# Fitting a nanobody to a pectinesterase inhibitor domain

The target is a pectinesterase inhibitor domain-containing protein from rosid plants, and the sequence used here may be just one domain of it. Its site is mostly helical, mixing tyrosines and methionines with charged and polar side chains.

Target sequence: MRSKIFTFLLLSLVFPHYMFHQPLIFVNGDMKLIQETCKNTKYYDLCVSSLKTNATSTKTDTKGLALIMIGVGMANATATSSYLSSQLLSTAPNDPTMKKVLRECADKYGYAANALQDSVQDLATESYDYAYMHVMGASDYPNACRNAFRRYPGLAYPSELARREDGLKHICDVVLGMIDHLGL

Starting nanobody (VHH): QVQLVESGGGLVQAGGSLRLSCAASGSTFGISTMGWYRQAPGKQRELVAVIDRDGKTLYADSVEGRSTISSDNAKNTVYLQLSSLKPEDTAVYYCNAVVRRRGGRRGYVEYWGQGTQVTVSS

Predicted complex (target, then binder):
């Protein structure tokens, strides 16, 4: 399918350098591309709504859409790390166990953001297997935070943190679905 | 399909070492990464280490400096050397393989082993 498009462009044989000006087929990012890309992900509505908040989503290709979505994940992970740090600072001085777990969790969400940042570099070098691996890793760091809470039966896992955990995992699942189709 | 078989688990004292092995068989041509995850009772599964076919690695912070993942691509086998083991490392360790499919099929598929128990006594 893709080779027929490129072959058609080559077969026109009207000034070969002129063939590079077929922008509408190669300039992806309109709502059609967004919708087609998101159909391949686990969370269609999340995918579409997230991409629509970025004006460049209608001006880019499938790799660009994946990069935008990775950026959404990085922002979510960073914001969650900041949320955890603020909870650490507001925790009473006589609750050292909660402080320790909150610090560990802030670090885990920082590591998630770093793994997502590594996937950006992977996509830039077309290292799709590495990108997939790093996004899987980013999706897994929230589990380590939850397990840190479970280490101490008296600690309740905050509902706001559960919501943020689900959010990041869903974003990562969307990214994994996008990477599935890159390089085909 | 890909089948994964873990081995090397067991009981070890704190401070000790173990080497886990995972052999992949079946349709292994498209394996892009192999790795290790662990799950203790009542906890969620978490990453330990992953390696790709070029030898690039990703380690969880909890095992960095205490673990080494390596591979023998000719045997489709991945190894996890764990040292300075702590009671917190007690878990079932699962092998994972990610396979990149080509052609008209979907891109990536994950396969999991049945797990091998690691128990670290104090």
């Amino acid at each position: 399918m893709r080779s027929k498009i490129f072959t058609f462009l080559l077969l026109s044989l009207v000034f070969p350098h002129y063939m590079f000006h077929q922008p509408l087929i190669f300039v992806n990012g309109d709502m059609k591309l967004i919708q087609e890309t998101c159909k391949n992900t686990k969370y269609y509505d999340l995918c579409v709504s997230s991409l629509k908040t970025n004006a460049t989503s209608t001006k880019t290709d499938t790799k660009g859409l994946a990069l935008i979505m990775i950026g959404v994940g990085m922002a979510n992970a960073t914001a969650t790390s900041s949320y955890l740090s603020s909870q650490l600072l507001s925790t009473a001085p006589n609750d050292p166990t909660m402080k320790k777990v909150l610090r560990e969790c802030a670090d885990k969400y920082g590591y998630a953001a770093n793994a997502l940042q590594d996937s950006v570099q992977d996509l830039a070098t077309e290292s799709y297997d590495y990108a997939y691996m790093h996004v899987m890793g980013a999706s897994d760091y929230p589990n380590a935070c939850r397990n840190a809470f479970r280490r101490y039966p008296g600690l309740a896992y905050p509902s706001e943190l559960a919501r943020r955990e689900d959010g990041l995992k869903h974003i990562c699942d969307v990214v994994l679905g996008m990477i599935d189709h890159l390089g085909l | 399909q890909v089948q994964l078989v873990e081995s090397g688990g067991g009981l070890v004292q704190a401070g000790g070492s173990l080497r886990l092995s995972c052999a992949a068989s079946g349709s292994t041509f498209g394996i892009s990464t192999m790795g290790w995850y662990r799950q203790a009772p009542g906890k969620q599964r978490e990453l330990v280490a992953v390696i790709d076919r070029d030898g690039k690695t990703l380690y969880a912070d909890s095992v960095e400096g205490r673990s080494t993942i390596s591979s023998d691509n000719a045997k489709n086998t991945v190894y996890l050397q764990l040292s300075s083991l702590k009671p917190e490392d007690t878990a079932v360790y699962y092998c994972n393989a990610v396979v990149r499919r080509r052609g008209g099929r979907r891109g990536y598929v994950e396969y999991w082993g049945q797990g091998t128990q690691v128990t670290v006594s104090s």

All structures here are computer models, and every outcome is predicted from them rather than measured. Residues are numbered sequentially along each chain, not by an antibody scheme.

At the start, the nanobody's three binding loops, the CDRs, meet target D129, Y130, Y132, M133, M136 and D180. Its framework lies along target D140 to R150 and also reaches K108 and Y111. Each candidate edits the working design, meaning the best nanobody so far.

## The CDR2 edge and the CDR3 contacts

Problem: Binder D54, in CDR2, only grazes target Y130. What does D54F do?

Solution: The candidate is a poorer predicted binder and is dropped. It has no reliable modelled pose, so contacts cannot explain why an aromatic ring near the tyrosine fails to help.

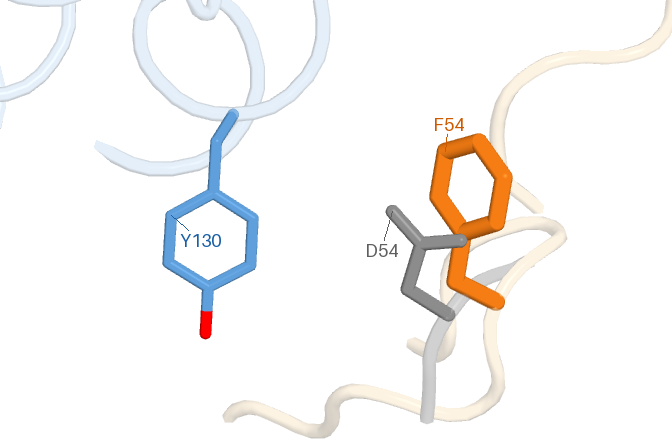
D54F beside target Y130, with the old side chain in gray, the new one in orange and the target's residues in blue. Here and below, any dashes link polar atoms that lie close in one sampled model; the discussion ignores those that don't recur across predictions.

Problem: In CDR3, binder V98 rests on target Y132 and M136. Binder Y108 lies against target D129, Y132 and D180, hydrogen bonding to D129 and, through its backbone, to D180. How does V98I+Y108F fare?

Solution: Predicted affinity falls, and the starting design stays. No dependable pose emerges. Losing the tyrosine hydroxyl or enlarging the valine could be responsible, but this pair cannot separate them.

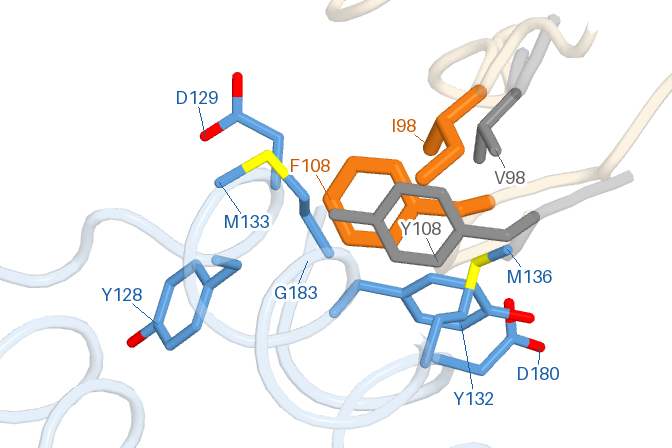
V98I+Y108F among target D129, Y132, M136 and D180.

Problem: Binder Y108 therefore still meets target D129, Y132 and D180. What follows from Y108H alone?

Solution: This edit is predicted to boost binding and enters the working design. H108 gives up D129, keeps the Y132 and D180 contacts, and adds a side-chain hydrogen bond to D180. The smaller polar ring may be well placed to pair with that aspartate.

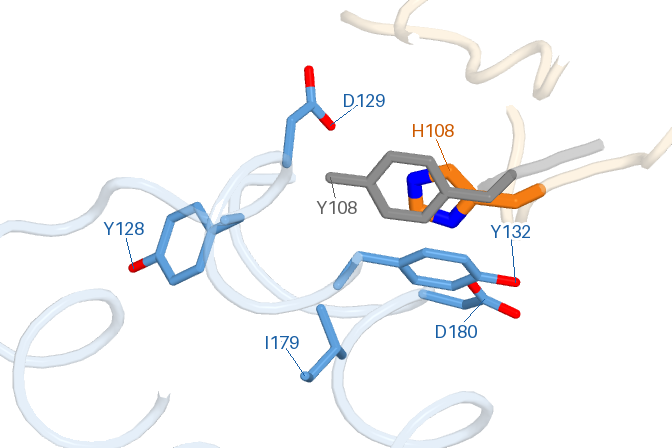
Y108H with target D129, Y132 and D180.

## The loops around target Y130, M133 and H181

Problem: Binder S32, in CDR1, sits against target D129. What is the effect of S32L?

Solution: Predicted affinity falls steeply, so serine stays. The complex cannot be modelled with confidence, but a bulky hydrocarbon plausibly suits the space beside a carboxylate less than a small polar group does.

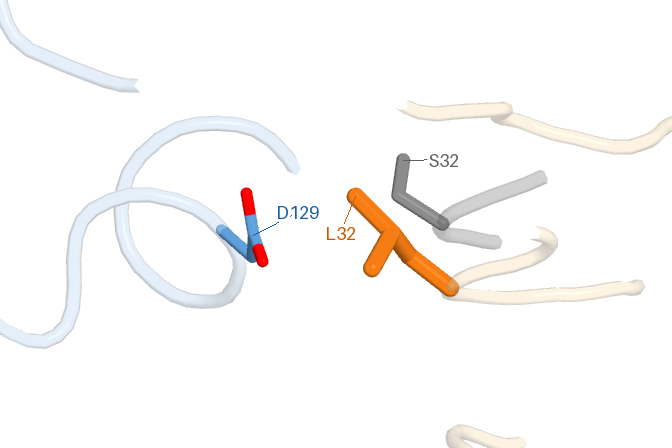
S32L next to target D129.

Problem: Binder L58, in CDR2, leans on target M133 and H134. Does L58I, a swap between isomers, matter?

Solution: The candidate is predicted to bind worse and is set aside. I58 touches the same residues, while binder R106 loses contact with target H181. Branching closer to the backbone may subtly shift the fit, though the local contacts do not show how.

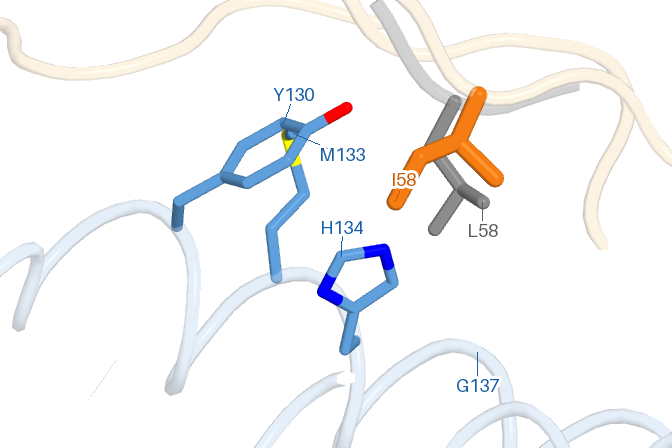
L58I near target Y130, M133 and H134.

Problem: In the working design, binder V98 contacts target Y132. What does V98I do by itself?

Solution: It is predicted to diminish binding, and valine remains. I98 meets target M136 instead of Y132. Binder R100 gains a hydrogen bond to the backbone of target G183, while binder R106 leaves target H181. The extra carbon may nudge CDR3 into a less favorable position.

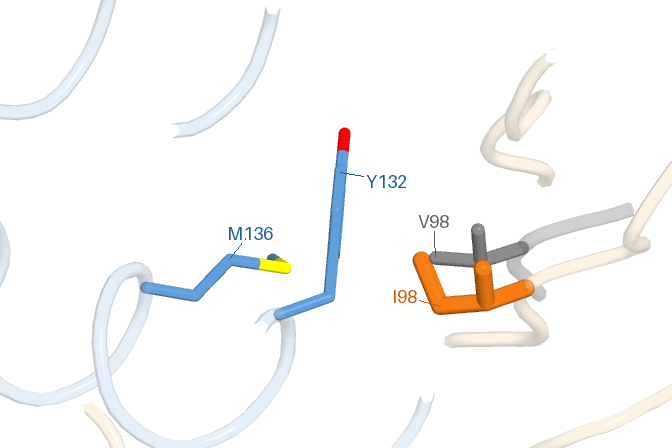
V98I with target Y132 and M136.

Problem: Binder R106, in CDR3, lies against target H181 and L184. How does R106Y compare?

Solution: This is a poorer predicted binder, so arginine is retained. Y106 merely brushes target D180. The rigid ring probably cannot follow the flexible arginine's path to the end of the target chain.

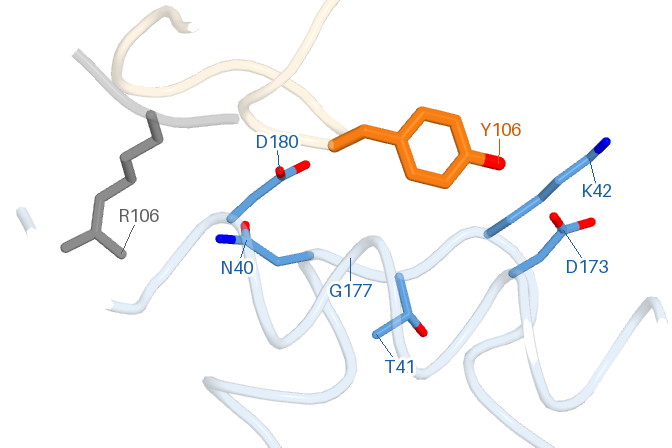
R106Y, with the old binder laid onto the new pose, near target N40, G177 and D180.

Problem: Binder D52, in CDR2, now makes only glancing contact with target Y130 and M133. What happens when D52N removes its charge?

Solution: Predicted affinity falls, and the edit is discarded. N52 settles against Y130, but binder L58 loses target H134. That exchange may be unfavorable, although the contacts reveal no clear role for the charge.

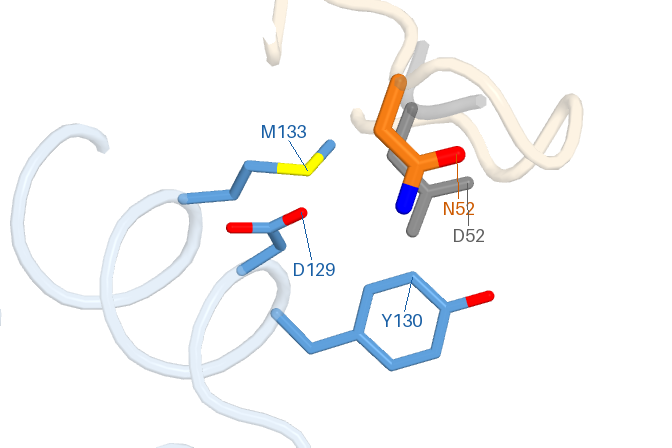
D52N beside target D129, Y130 and M133.

Problem: Binder L58 touches target M133 and H134, and binder V98 touches target Y132. What comes of combining edits as L58I+V98I?

Solution: The pair is predicted to bind far worse, and neither edit is kept. There is no trustworthy pose to inspect. Each edit is unfavorable alone, so their costs probably accumulate.

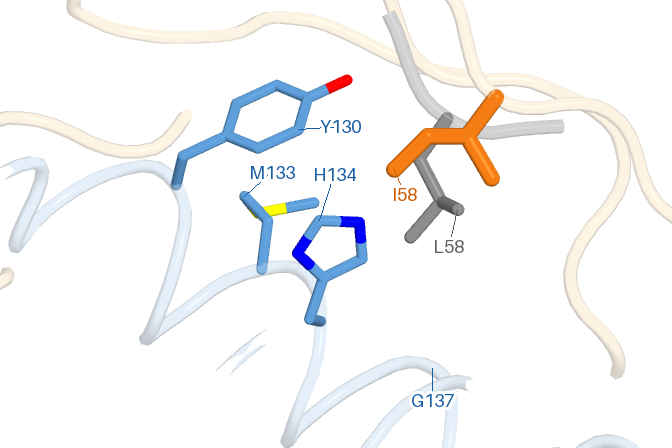
The L58I edit of the pair, with target Y130, M133 and H134.

Problem: Binder K56, in CDR2, rests against target Y130. Where does K56V lead?

Solution: The candidate is a much poorer predicted binder, leaving the working design unchanged. Its placement on the target is uncertain. Lysine's long chain can lie along an aromatic ring, and valine may lack the reach or the charged tip that this spot favors.

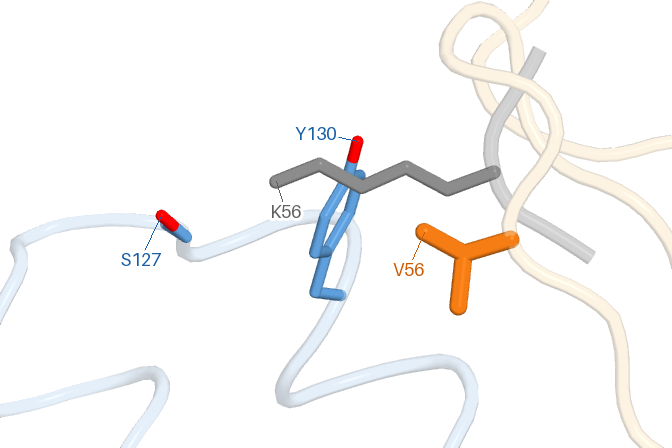
K56V near target S127 and Y130.

## The patch around target D129 and Y132

Problem: Binder V99, in CDR3, has no lasting target contact. Binder H108 touches target Y132 and D180, with side-chain and backbone hydrogen bonds to D180. What does V99T+H108R change?

Solution: Predicted affinity rises, and both edits are carried forward. R108 forms a salt bridge with target D129, keeps Y132 and its backbone bond to D180, and hydrogen bonds to the backbone of target I179, D180 and L182. Binder K56 gains a hydrogen bond to target S127, as does the binder G107 backbone to D180, while binder R106 loses target H181.

A long, positive side chain seems suited to this acidic patch. T99 also makes no lasting contact, but it could influence the loop, so the credit belongs to the pair.

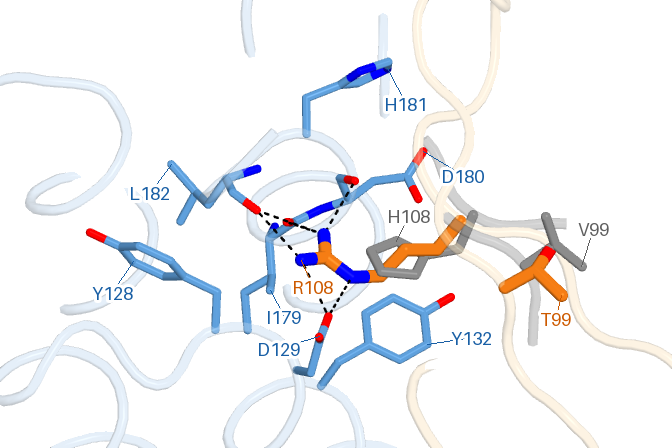
V99T+H108R with target D129, Y132, I179, D180 and L182.

Problem: Binder T33, in CDR1, now only skims target D129 and M133. How does T33I fare?

Solution: The candidate is a far better predicted binder and becomes the working design. I33 nestles against target Y132 and M133. Binder D52 gains packing with M133, and binder R108 adds a salt bridge to target D180. Some contacts go: binder S32 with D129, V98 with Y132, and R108 with the I179 backbone.

Isoleucine keeps threonine's branching but replaces its hydroxyl with an ethyl group, which likely fits the nonpolar surface of the tyrosine ring and methionine.

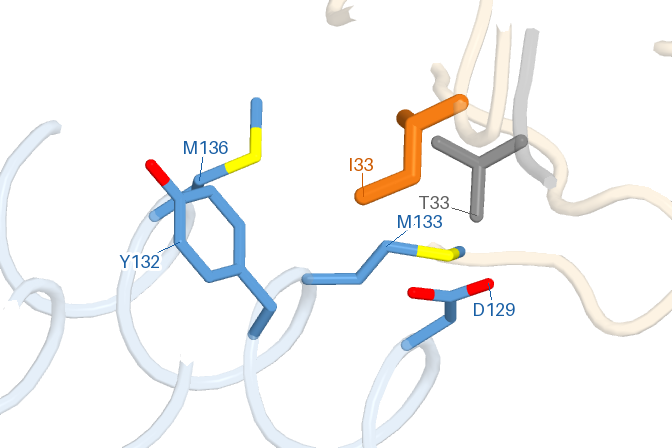
T33I among target D129, Y132, M133 and M136.

Problem: With binder I33 seated on target Y132 and M133, what does I33L do?

Solution: It is predicted to diminish binding, so isoleucine stays. L33 retains both partners and adds target D129, while binder K43 loses target R150. Shape seems to matter along with hydrophobicity, perhaps because leucine brings hydrocarbon against a charged group.

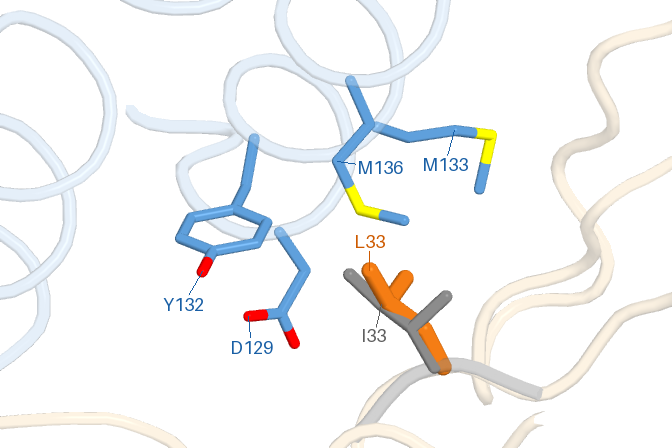
I33L among target D129, Y132, M133 and M136.

## Along CDR3 and across to CDR2

Problem: Binder G104, in CDR3, makes no persistent contact with the target. What results from G104S?

Solution: Predicted affinity is about the same, and glycine is kept. S104 also stays clear of the target, which probably explains the indifference.

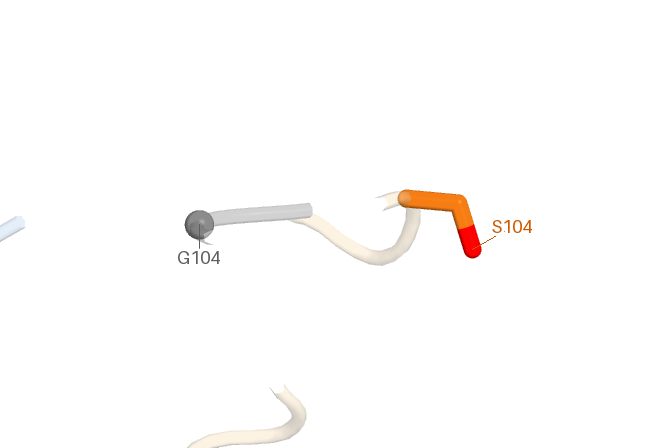
G104S, with the old binder laid onto the new pose and no target residue close enough to draw.

Problem: Binder V98 now lightly touches target Y132 and M136. Binder R108 lies on Y132 and forms salt bridges with target D129 and D180. How does V98L+R108Y compare?

Solution: The candidate is predicted to bind about as well, and the working design stands. L98 makes fuller contact with Y132 and M136. Y108 meets Y132 and D180, hydrogen bonding to D129 and, through its backbone, to D180. Binder I33 gains contact with D129, and binder G107 loses its bond to D180. New packing may offset the lost salt bridges, but neither edit is isolated here.

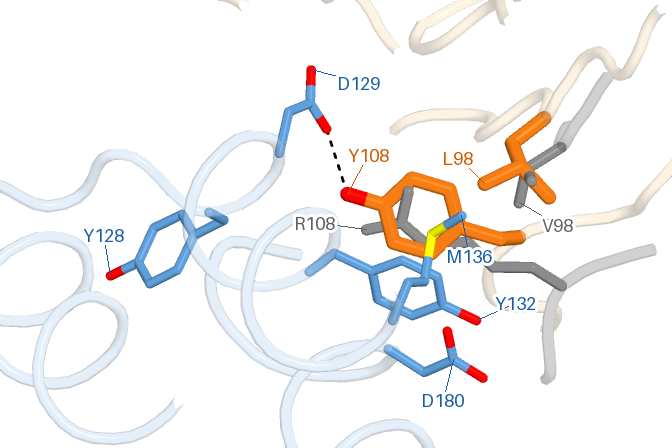
V98L+R108Y with target D129, Y132, M136 and D180.

Problem: Binder I51, in CDR2, scarcely reaches target M133. What is the effect of I51M?

Solution: Predicted binding is essentially unchanged, and the edit is not adopted. M51 is just as marginal to the interface, a likely reason for the tie. Elsewhere, the binder R108 backbone gains a hydrogen bond to target D180, and binder K43 loses target R150.

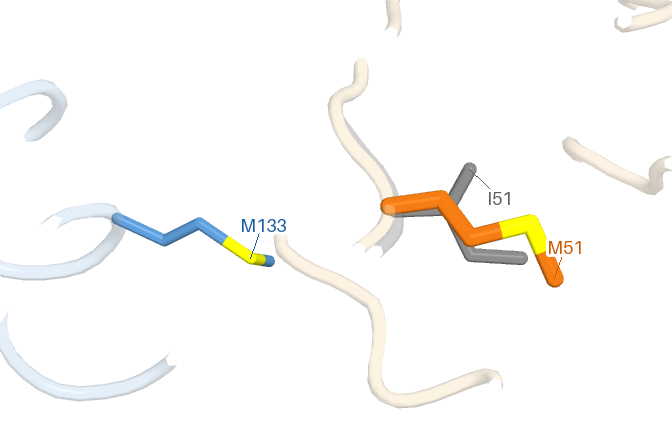
I51M beside target M133.

## The whole interface

The best design overall carries T33I+V99T+Y108R, with position 108 having passed through histidine. It is predicted to bind far better than the starting nanobody, and its interface is modelled with confidence.

Final sequence: QVQLVESGGGLVQAGGSLRLSCAASGSTFGISIMGWYRQAPGKQRELVAVIDRDGKTLYADSVEGRSTISSDNAKNTVYLQLSSLKPEDTAVYYCNAVTRRRGGRRGRVEYWGQGTQVTVSS

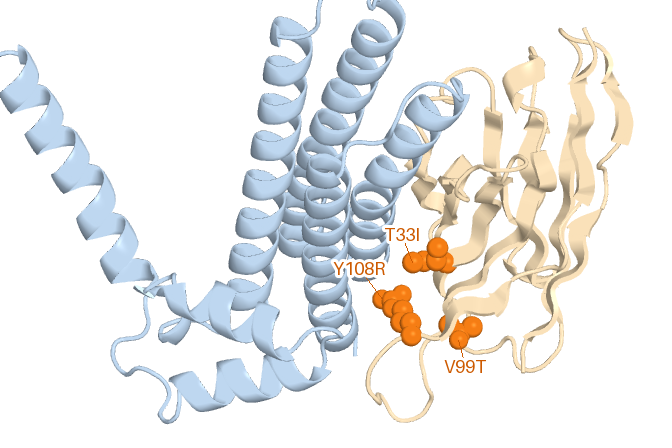
The whole final complex, with the target in pale blue, the binder in pale orange and the side chains changed by T33I+V99T+Y108R as orange spheres.

The predictions favor isoleucine at binder position 33, against target Y132 and M133, over both threonine and leucine. At 108 they favor a side chain that lies on Y132 while offering a polar group to target D129 or D180. Arginine, introduced alongside T99, does this, and tyrosine paired with L98 performs comparably.

In CDR2, the favored residues are D52 by target M133, a long K56 along target Y130, and L58 on target M133 and H134. The unedited framework supplies another large part of the modelled interface: binder G42 to R45 and L47 follow the target helix from D140 to R150, with backbone hydrogen bonds along the way, and binder D61 forms a salt bridge with target K108.

The predictions argue against leucine at 32, phenylalanine at 54, valine at 56 and tyrosine at 106, so added hydrophobic surface appears to pay only where it fits. They also disfavor the seemingly mild D52N, L58I and V98I, especially the two isoleucines together.